Antibody mutations against a mycobacterial DUF2505 protein

The target, a DUF2505 domain-containing protein from Mycobacterium, possibly one domain of it: MSRSFDVLTESPASVEQIHAAFGREDYWLARIAAGAAETTLDSLDADADGTVIVRTTQRLGRQILPGPVAKFVPGEVKIVQTETWRPDGQRQVRGRVSVSASGGLGSGHAETWLAPTNGSGSQLRAVLQV

The starting antibody Fv: VH: EVQLQQSGAEIVRSGASVKLSCAASGFPGIILGMHWVKQRPEQGLEWIGWILPQLGVTAYAPKFQGKATMTADTSSNTAYLQLSRLTSEDTAVYFCNGIVYVPNVGLQNYWGQGTTLTVSS VL: DVLMTQTPLSLPVSLGDQASISCRSSQSLLDSNGNTFLEWYLQKPGQSPKLLIYKVSNRASGVPDRFSGSGSGTDFTLKISRVEAEDLGVYYCFQLTGDLGTFGGGTKLEIK

Here is the predicted structure of the unmutated complex.
């Protein structure tokens, strides 16, 4: 039985502004640069219906691998993350974030929603499952 | 502060067994590994062992061979420590320490709050 | 068994002092892949331990740069360049070379 969590975050940016940013490579490169080191942007696909699929790989290099993992998974552990964002026709954008660790070390996913607030801003809700 | 959630304090009679739990709650991470650590009152840290939950691989310190059994339930993201044939030497705080990958955050070293076990005669 | 010996057992300091804590292993911690899985932890009174340094010299996320780790082989050092009140507590080194981990006996950093 997997565990589920609700996470809620608000932004002054509108749903439309955030969704438009998802289609831009410079947005994702900035997000990667702000996060953990040794992450690459593998692909970004934005199609005409507004669907965005972005894939990144983070390499858990020798400097940060825990001892037990390094013994059983030679080299580095790779974390492949795929985010899919799709407009739902109700001025919301539905998302899914999936993560997979190499060497059989696990996977997880979250369902996410980007929706308007009562003002001009937006809120992000996530239901996380491991 | 993000913290692994450990089961509550236990008072257990000598000779019995107990099963302590450690759950990843409040975050969607992949648990890459889990250590268990013992601390007797006013003493230092003792390493019990580690488990790689997804692979089912364990290792135990020699002192804890036959005393401790580590298991995990990956569907509930929970690790367990079973202690058997309890004696007063087993009275301690037991910590879990997880090596967790958290999406968009990276690799994290999280500890539980500790579970106090008291073994009575 | 890898024995980890920490010195000193108690280290009284004034705020603002430098502090240096030593950890010595009974055998080399350099593994066949060139890694050394030596970590430093701080346990403040009434709290769980917290990772400061991993793989000898790498600061964990959120750890101030006044903490530094160094060493190789059998001899390792944690240095605090300017001790602050929040640094007080017991410091432990930990090794996980091969299958078996070992903590050092601890060093209590306290105000003199």
């Amino acid at each position: 039985m997997s565990r589920s969590f609700d996470v809620l975050t608000e932004s002054p940016a509108s749903v439309e502004q955030i969704h438009a940013a998802f289609g831009r490579e410079d947005y994702w490169l900035a997000r990667i640069a702000a996060g953990a080191a040794e992450t690459t942007l593998d692909s970004l696909d934005a199609d005409a219906d507004g669907t965005v699929i972005v894939r990144t790989t983070q390499r858990l290099g020798r400097q940060i691998l825990p001892g037990p993992v390094a013994k059983f998974v030679p080299g580095e552990v790779k974390i492949v993350q795929t985010e899919t964002w799709r407009p739902d026709g109700q001025r919301q954008v539905r998302g899914r974030v999936s993560v997979s660790a190499s060497g059989g070390l696990g996977s997880g996913h979250a369902e996410t929603w980007l929706a308007p607030t009562n003002g001009s801003g937006s809120q992000l809700r996530a239901v996380l499952q491991v | 502060e993000v913290q692994l959630q450990q089961s509550g304090a236990e008072i257990v009679r000598s000779g019995a067994s107990v099963k302590l739990s450690c759950a990843a709650s409040g975050f969607p991470g992949i648990i890459l590994g889990m250590h268990w650590v013992k601390q007797r009152p006013e003493q230092g840290l003792e390493w019990i062992g580690w488990i790689l939950p997804q692979l089912g691989v364990t290792a135990y310190a020699p002192k804890f061979q036959g005393k401790a059994t580590m298991t995990a339930d990956t569907s509930s993201n929970t690790a367990y420590l079973q202690l058997s044939r309890l004696t007063s030497e087993d009275t301690a705080v037991y910590f879990c320490n997880g090596i967790v990958y958290v999406p968009n955050v990276g690799l994290q070293n999280y500890w539980g709050q500790g579970t106090t076990l008291t073994v009575s005669s | 068994d890898v024995l980890m010996t920490q010195t000193p057992l108690s280290l009284p300091v004034s705020l603002g002092d430098q502090a240096s804590i030593s950890c010595r292993s009974s055998q080399s911690l350099l593994d066949s892949n060139g890694n050394t899985f030596l970590e430093w932890y701080l346990q403040k009174p009434g709290q769980s331990p917290k990772l400061l340094i991993y793989k000898v010299s790498n600061r964990a996320s959120g750890v101030p740069d006044r903490f530094s780790g160094s060493g190789s082989g059998t001899d390792f050092t944690l240095k605090i360049s300017r001790v602050e009140a929040e640094d007080l507590g017991v410091y432990y080194c930990f090794q996980l070379t091969g299958d078996l981990g070992t903590f050092g006996g601890g060093t209590k950093l306290e105000i003199k």

The site combines strands bearing Leu60, Ile79 and Val99, a helical stretch around Pro68 and Phe72, and loops containing Arg62 and Leu105. Antibody residues are marked HC (heavy chain) or LC (light chain) and numbered sequentially along each chain; unmarked residues are the target's. All structures and binding effects here are computed, and none is measured. Each mutant is made from and compared with the working design, the best so far.

1. What happens when HC Y101L is combined with LC K55Q? The mutant ranks worse than the starting design. HC Tyr101, in CDR-H3, hydrogen-bonds to Gln58 and lies against Leu60 and Ile79; leucine cannot make that bond and touches only Ile79 and Val99. In CDR-L2, glutamine gives up the hydrogen bond from LC Lys55 to the Arg62 backbone. Either loss could be responsible.

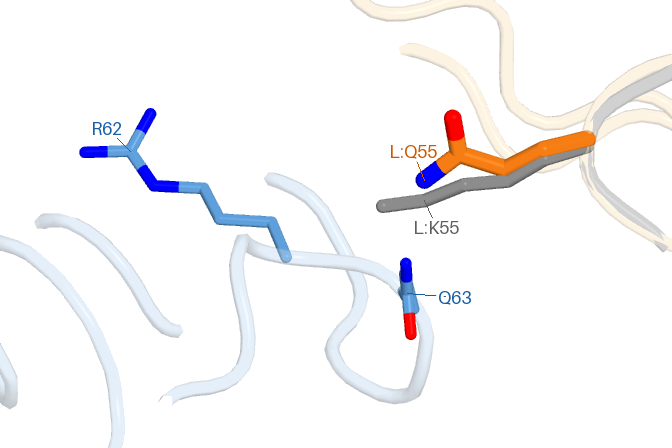
LC K55Q near Arg62 and Gln63, with the old binder laid onto the new pose, the old side chain gray, the new one orange and target residues blue. Throughout, dashed lines are the polar contacts of just the one model drawn; only those that persist from model to model count as bonds in the text.

2. How does HC L32F, in CDR-H1, fare? It outperforms the starting design in silico. Leucine reaches only Leu105, whereas phenylalanine also meets Leu60, Val69, Ile79 and Ala101. The broad ring probably fills a hydrophobic pocket that leucine leaves partly empty. This mutant becomes the working design.

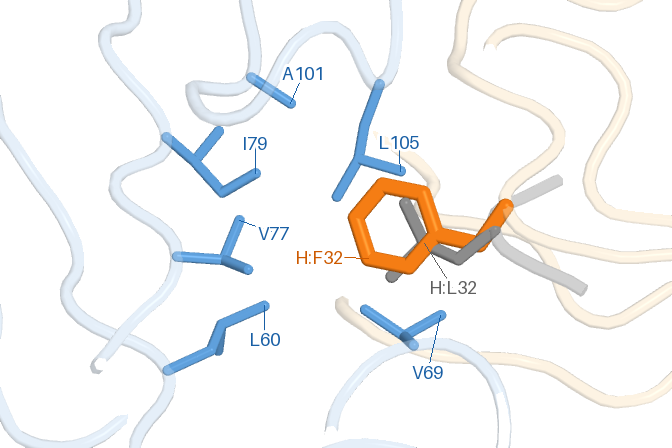
HC L32F among Leu60, Val69, Ile79, Ala101 and Leu105.

3. Does LC D99E, in CDR-L3, make a difference? The ranking is about the same, so the working design stays. Aspartate and glutamate both form a salt bridge with Lys71, and the extra length seems to add nothing to that pairing.

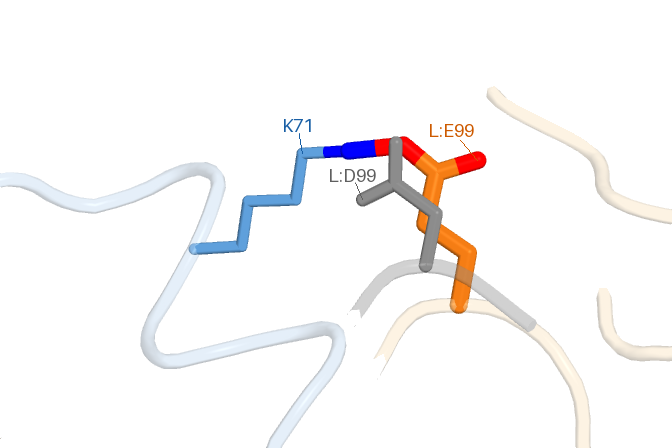
LC D99E beside Lys71.

4. What is the effect of HC Y101D? The mutant ranks far worse. Tyrosine bonds to Gln58 and rests against Ile79, but with aspartate the complex cannot be modelled reliably. A short, charged side chain probably suits these largely nonpolar surroundings poorly. Taken with the earlier leucine mutant, this suggests the position needs both tyrosine's ring and its hydroxyl.

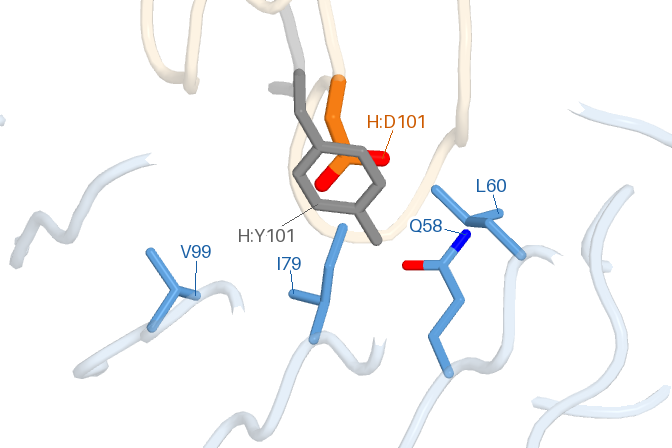
HC Y101D with Gln58, Leu60, Ile79 and Val99.

5. How does HC F32M compare with the working design? It underperforms in silico. Of the pocket residues that phenylalanine touches, methionine keeps only Val69. Methionine and leucine are both hydrophobic, so the ring's advantage probably lies in its size and flat shape.

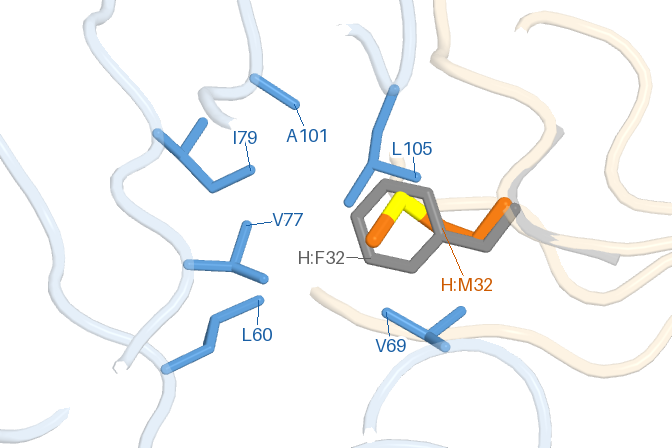
HC F32M among Leu60, Val69, Ile79, Ala101 and Leu105.

6. What does HC I30Y do in CDR-H1? It ranks far worse. Isoleucine fits against Val99, Ser100, Ala101, Gly106 and Ser107, while the tyrosine mutant has no dependable predicted placement. The antibody lies close to the target's backbone here, and there may be too little room for a ring.

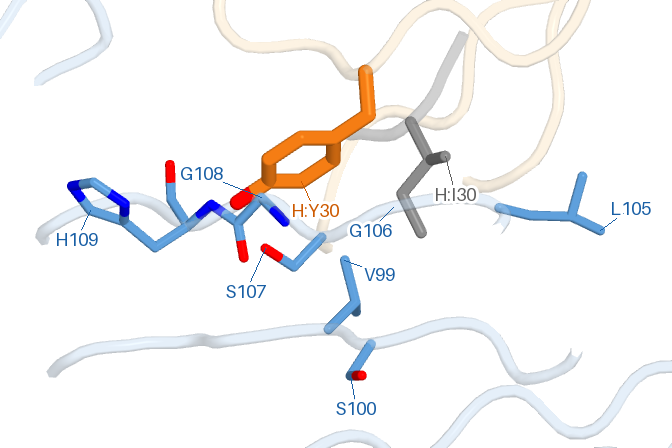
HC I30Y near Val99, Gly106 and Ser107, with the mutant laid onto the earlier design's pose.

7. What follows from pairing HC F32Y with HC L52P? The pair underperforms by a wide margin in silico, and its binding position is too uncertain to read contacts from. Tyrosine may force a hydroxyl into the nonpolar pocket of HC Phe32. Proline could distort CDR-H2, where HC Leu52 covers Pro68, Val69 and Phe72. The two effects cannot be separated.

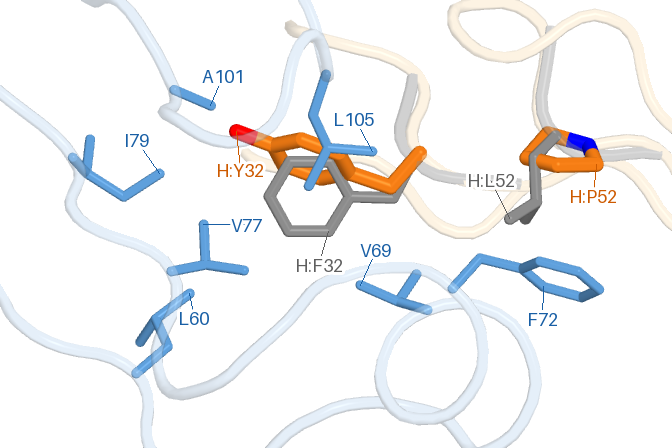
HC F32Y and HC L52P near Leu60, Val69, Phe72 and Leu105, with the mutant laid onto the earlier design's pose.

8. Where do HC G29L and HC F32L leave the ranking? The mutant ranks far worse. HC Leu32 again reaches only Leu105. HC Gly29 grazes Val99, Ser107 and Gly108, and its replacement finds no consistent partner. Losing the ring probably explains part of the drop, and CDR-H1 may also depend on glycine's small size or flexibility.

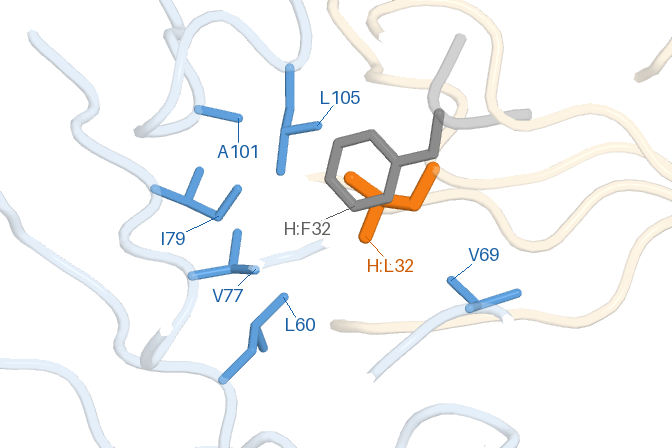
HC F32L with Leu60, Val69, Ile79 and Leu105.

9. How do HC L55Y and HC P103D perform together? They rank far worse, and the modelling settles on no trustworthy complex. In the working design, HC Leu55 of CDR-H2 touches Gly104 and Leu105, and HC Pro103 of CDR-H3 touches Val99. Tyrosine may crowd the target's loop, or aspartate may be penalized for bringing charge to a nonpolar patch.

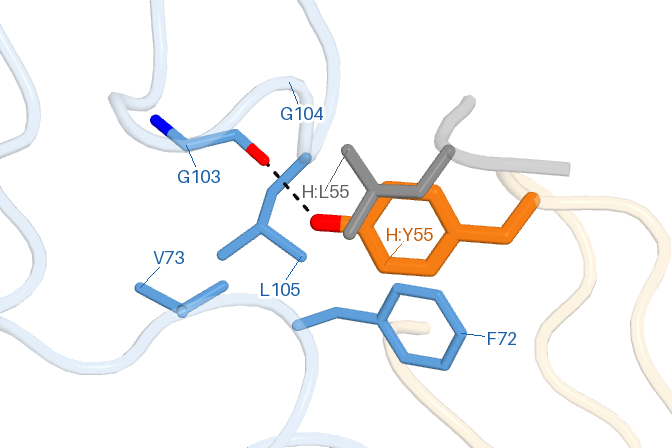
HC L55Y near Phe72, Gly104 and Leu105.

10. What comes of LC N35L with LC F37Y, both in CDR-L1? This mutant ranks better and becomes the working design. LC Asn35 touches Gln63, whereas leucine lies against Arg62, perhaps along the nonpolar part of its side chain. LC Tyr37 keeps phenylalanine's contact with Gly67, and LC Lys55 gains a hydrogen bond to the Leu65 backbone. The light chain may sit more snugly on this loop, though neither mutation can be credited alone.

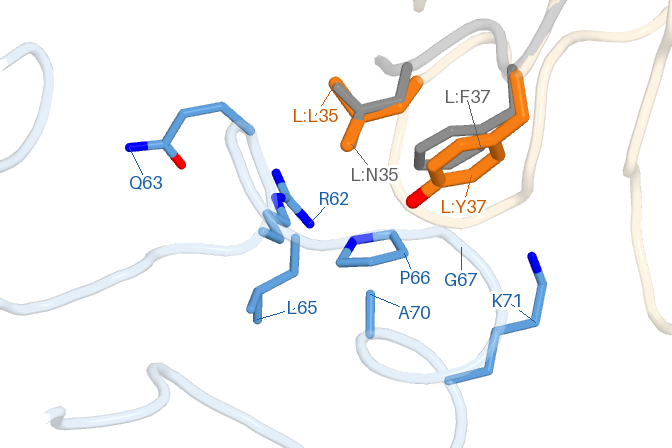
LC N35L and LC F37Y along Arg62, Gln63, Leu65 and Gly67.

11. What is the result of HC I99F plus HC N104D, both in CDR-H3? The result ranks worse. Phenylalanine touches Pro66, as isoleucine does. HC Asn104 hydrogen-bonds to Arg31 and Gln81; aspartate keeps the Gln81 bond and forms a salt bridge with Arg31, but also brings its negative charge close to Glu83. Repulsion may outweigh the new bridge, although the bulkier HC Phe99 could also contribute.

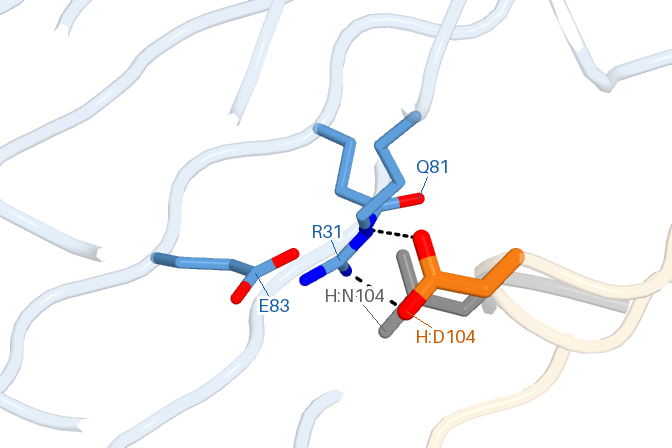
HC N104D with Arg31, Gln81 and Glu83.

12. Do HC Q54N and LC N33Y shift the ranking? The mutant is about level with the working design and is not kept. In CDR-H2, glutamine touches Leu105 and Gly106, while the shorter asparagine hydrogen-bonds to the Leu105 backbone. In CDR-L1, tyrosine adds a hydrogen bond to the existing contact with Arg62. These bonds may do little more than replace bonds to water.

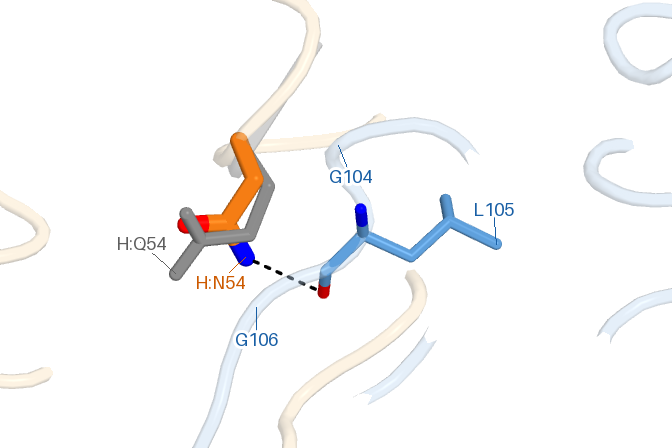
HC Q54N beside Gly104, Leu105 and Gly106.

13. How does a mutant with HC G29T and HC P103L rank? It underperforms the working design in silico. Threonine only brushes Ser107, and leucine trades proline's contact with Val99 for one with Gln81 while keeping Val97. The contacts offer no clear explanation, but replacing glycine or proline can change a loop's preferred shape.

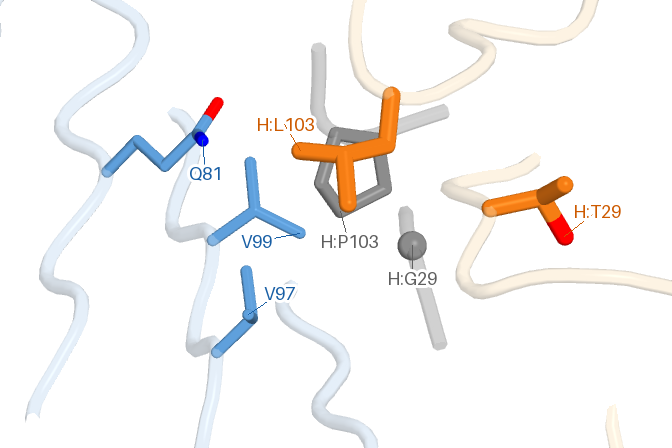
HC G29T and HC P103L, shown with Gln81, Val97 and Val99.

14. What happens with HC P28G and HC Q54N together? In silico, the mutant outperforms the working design and takes its place. HC Pro28, in CDR-H1, touches Phe5, Ala110 and Leu128 and shares a backbone hydrogen bond with His109. Glycine makes only glancing contact, but neighboring HC Phe27 now reaches Leu8 and Ala126, perhaps because the loop can settle differently. HC Asn54 again bonds to the Leu105 backbone. Its earlier neutral pairing hints that HC P28G matters here, but neither mutation is tested alone.

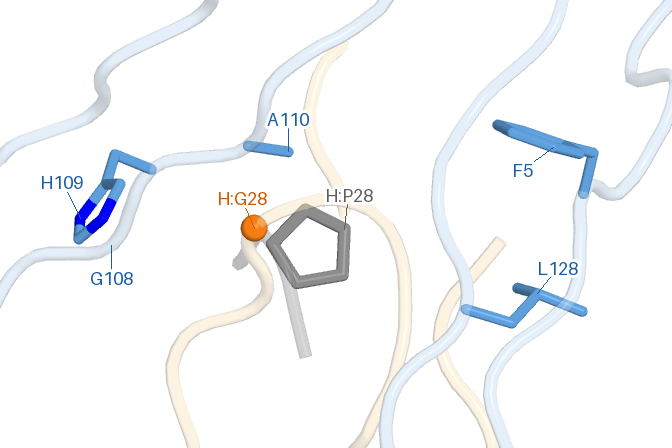
HC P28G near Phe5, His109, Ala110 and Leu128.

15. What do LC N33Y and LC L96D bring? The ranking is essentially unchanged, and neither is carried forward. Tyrosine touches Arg62 as asparagine does, this time without a hydrogen bond. In CDR-L3, aspartate keeps leucine's contact with Pro68 and adds a backbone hydrogen bond to Lys71, while HC Leu107 loses contact with Ile64. Small gains and losses may cancel.

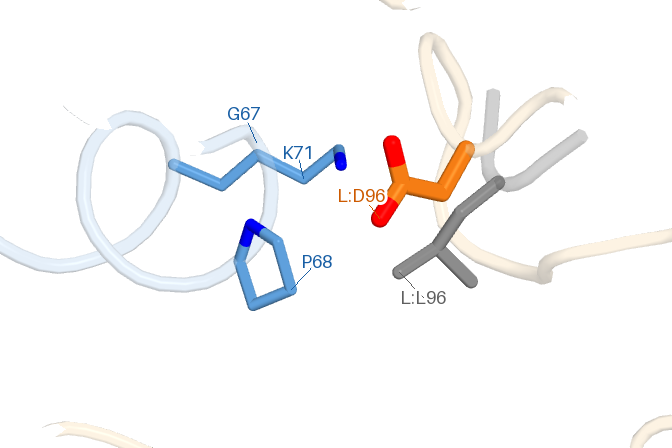
LC L96D with Gly67, Pro68 and Lys71.

16. How does HC G28R fare alongside HC N104L? The two designs rank about equally, so the working design stands. Unlike glycine, arginine makes backbone hydrogen bonds with His109 and Leu128 and touches Val130, but HC Phe27 loses Leu8 and Ala126. Leucine exchanges the bonds to Arg31 and Gln81 for contact with Leu8, Val97 and Thr112. Each loop appears to swap one set of interactions for another, with no net gain.

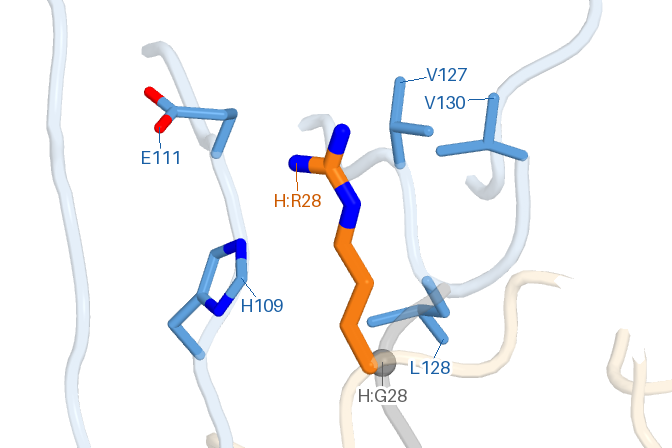
HC G28R near His109, Leu128 and Val130, with the old binder laid onto the new pose.

17. What is the outcome of HC W50V with HC N104H? The mutant ranks worse. HC Trp50, in CDR-H2, spans Pro68 and Phe72, whereas valine reaches only Pro68. Histidine lies against Glu83 and Val97 without asparagine's hydrogen bonds. The leucine mutant loses those bonds with no net penalty, so the missing tryptophan is a plausible cause, though it is not isolated.

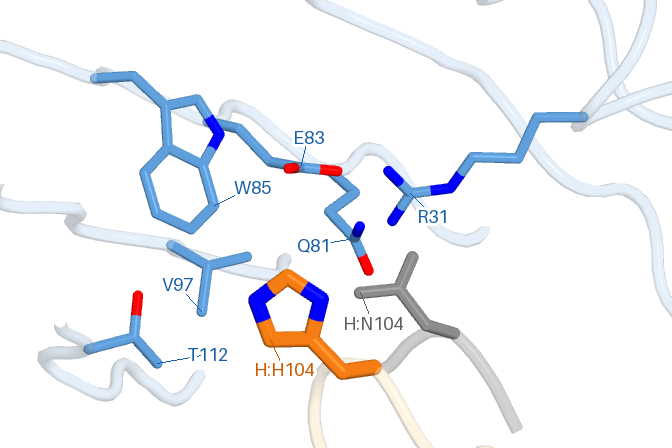
HC N104H with Arg31, Gln81, Glu83 and Val97.

The best design overall is mutant 14, which carries HC P28G, L32F and Q54N with LC N35L and F37Y. It ranks far better than the starting design, and its interface is predicted with confidence.

Its sequence: VH: EVQLQQSGAEIVRSGASVKLSCAASGFGGIIFGMHWVKQRPEQGLEWIGWILPNLGVTAYAPKFQGKATMTADTSSNTAYLQLSRLTSEDTAVYFCNGIVYVPNVGLQNYWGQGTTLTVSS VL: DVLMTQTPLSLPVSLGDQASISCRSSQSLLDSNGLTYLEWYLQKPGQSPKLLIYKVSNRASGVPDRFSGSGSGTDFTLKISRVEAEDLGVYYCFQLTGDLGTFGGGTKLEIK

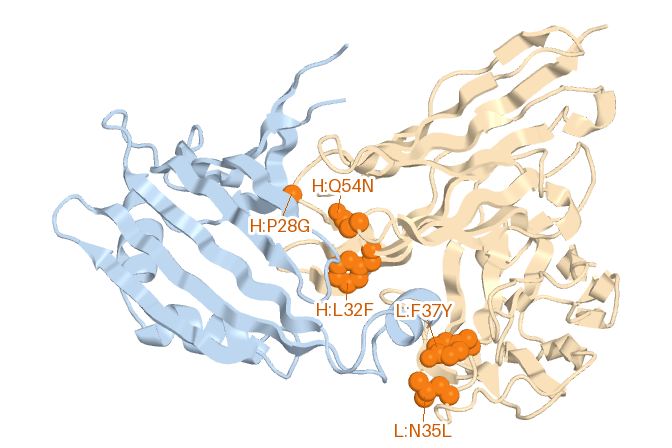
The whole final complex, with the target pale blue, the binder pale orange and side chains that differ from the start as orange spheres.

What does this target want from a binder? The predictions most clearly favor phenylalanine at HC 32, in the pocket lined by Leu60, Val69, Ala101 and Leu105; a compact hydrophobic residue at HC 30, against Val99; and tyrosine at HC 101, bonding to Gln58 beside Ile79.

Paired mutations give softer support for tryptophan and leucine at HC 50 and 52 over Pro68 and Phe72, glycine at HC 28 and 29, asparagine at HC 54 and proline at HC 103. On the light chain, the modelled preference is for LC Leu35, Tyr37 and Lys55 along the stretch from Arg62 to Gly67. HC 104 appears to accept either neutral hydrogen bonding or hydrophobic contact.

The predictions argue against smaller side chains at HC 32, tyrosine at HC 30 and aspartate at HC 101, and less firmly against negative charge near Val99 or Glu83. Extra hydrogen bonds and salt bridges do not reliably raise the ranking; the clearest computed gain comes from filling the hydrophobic pocket.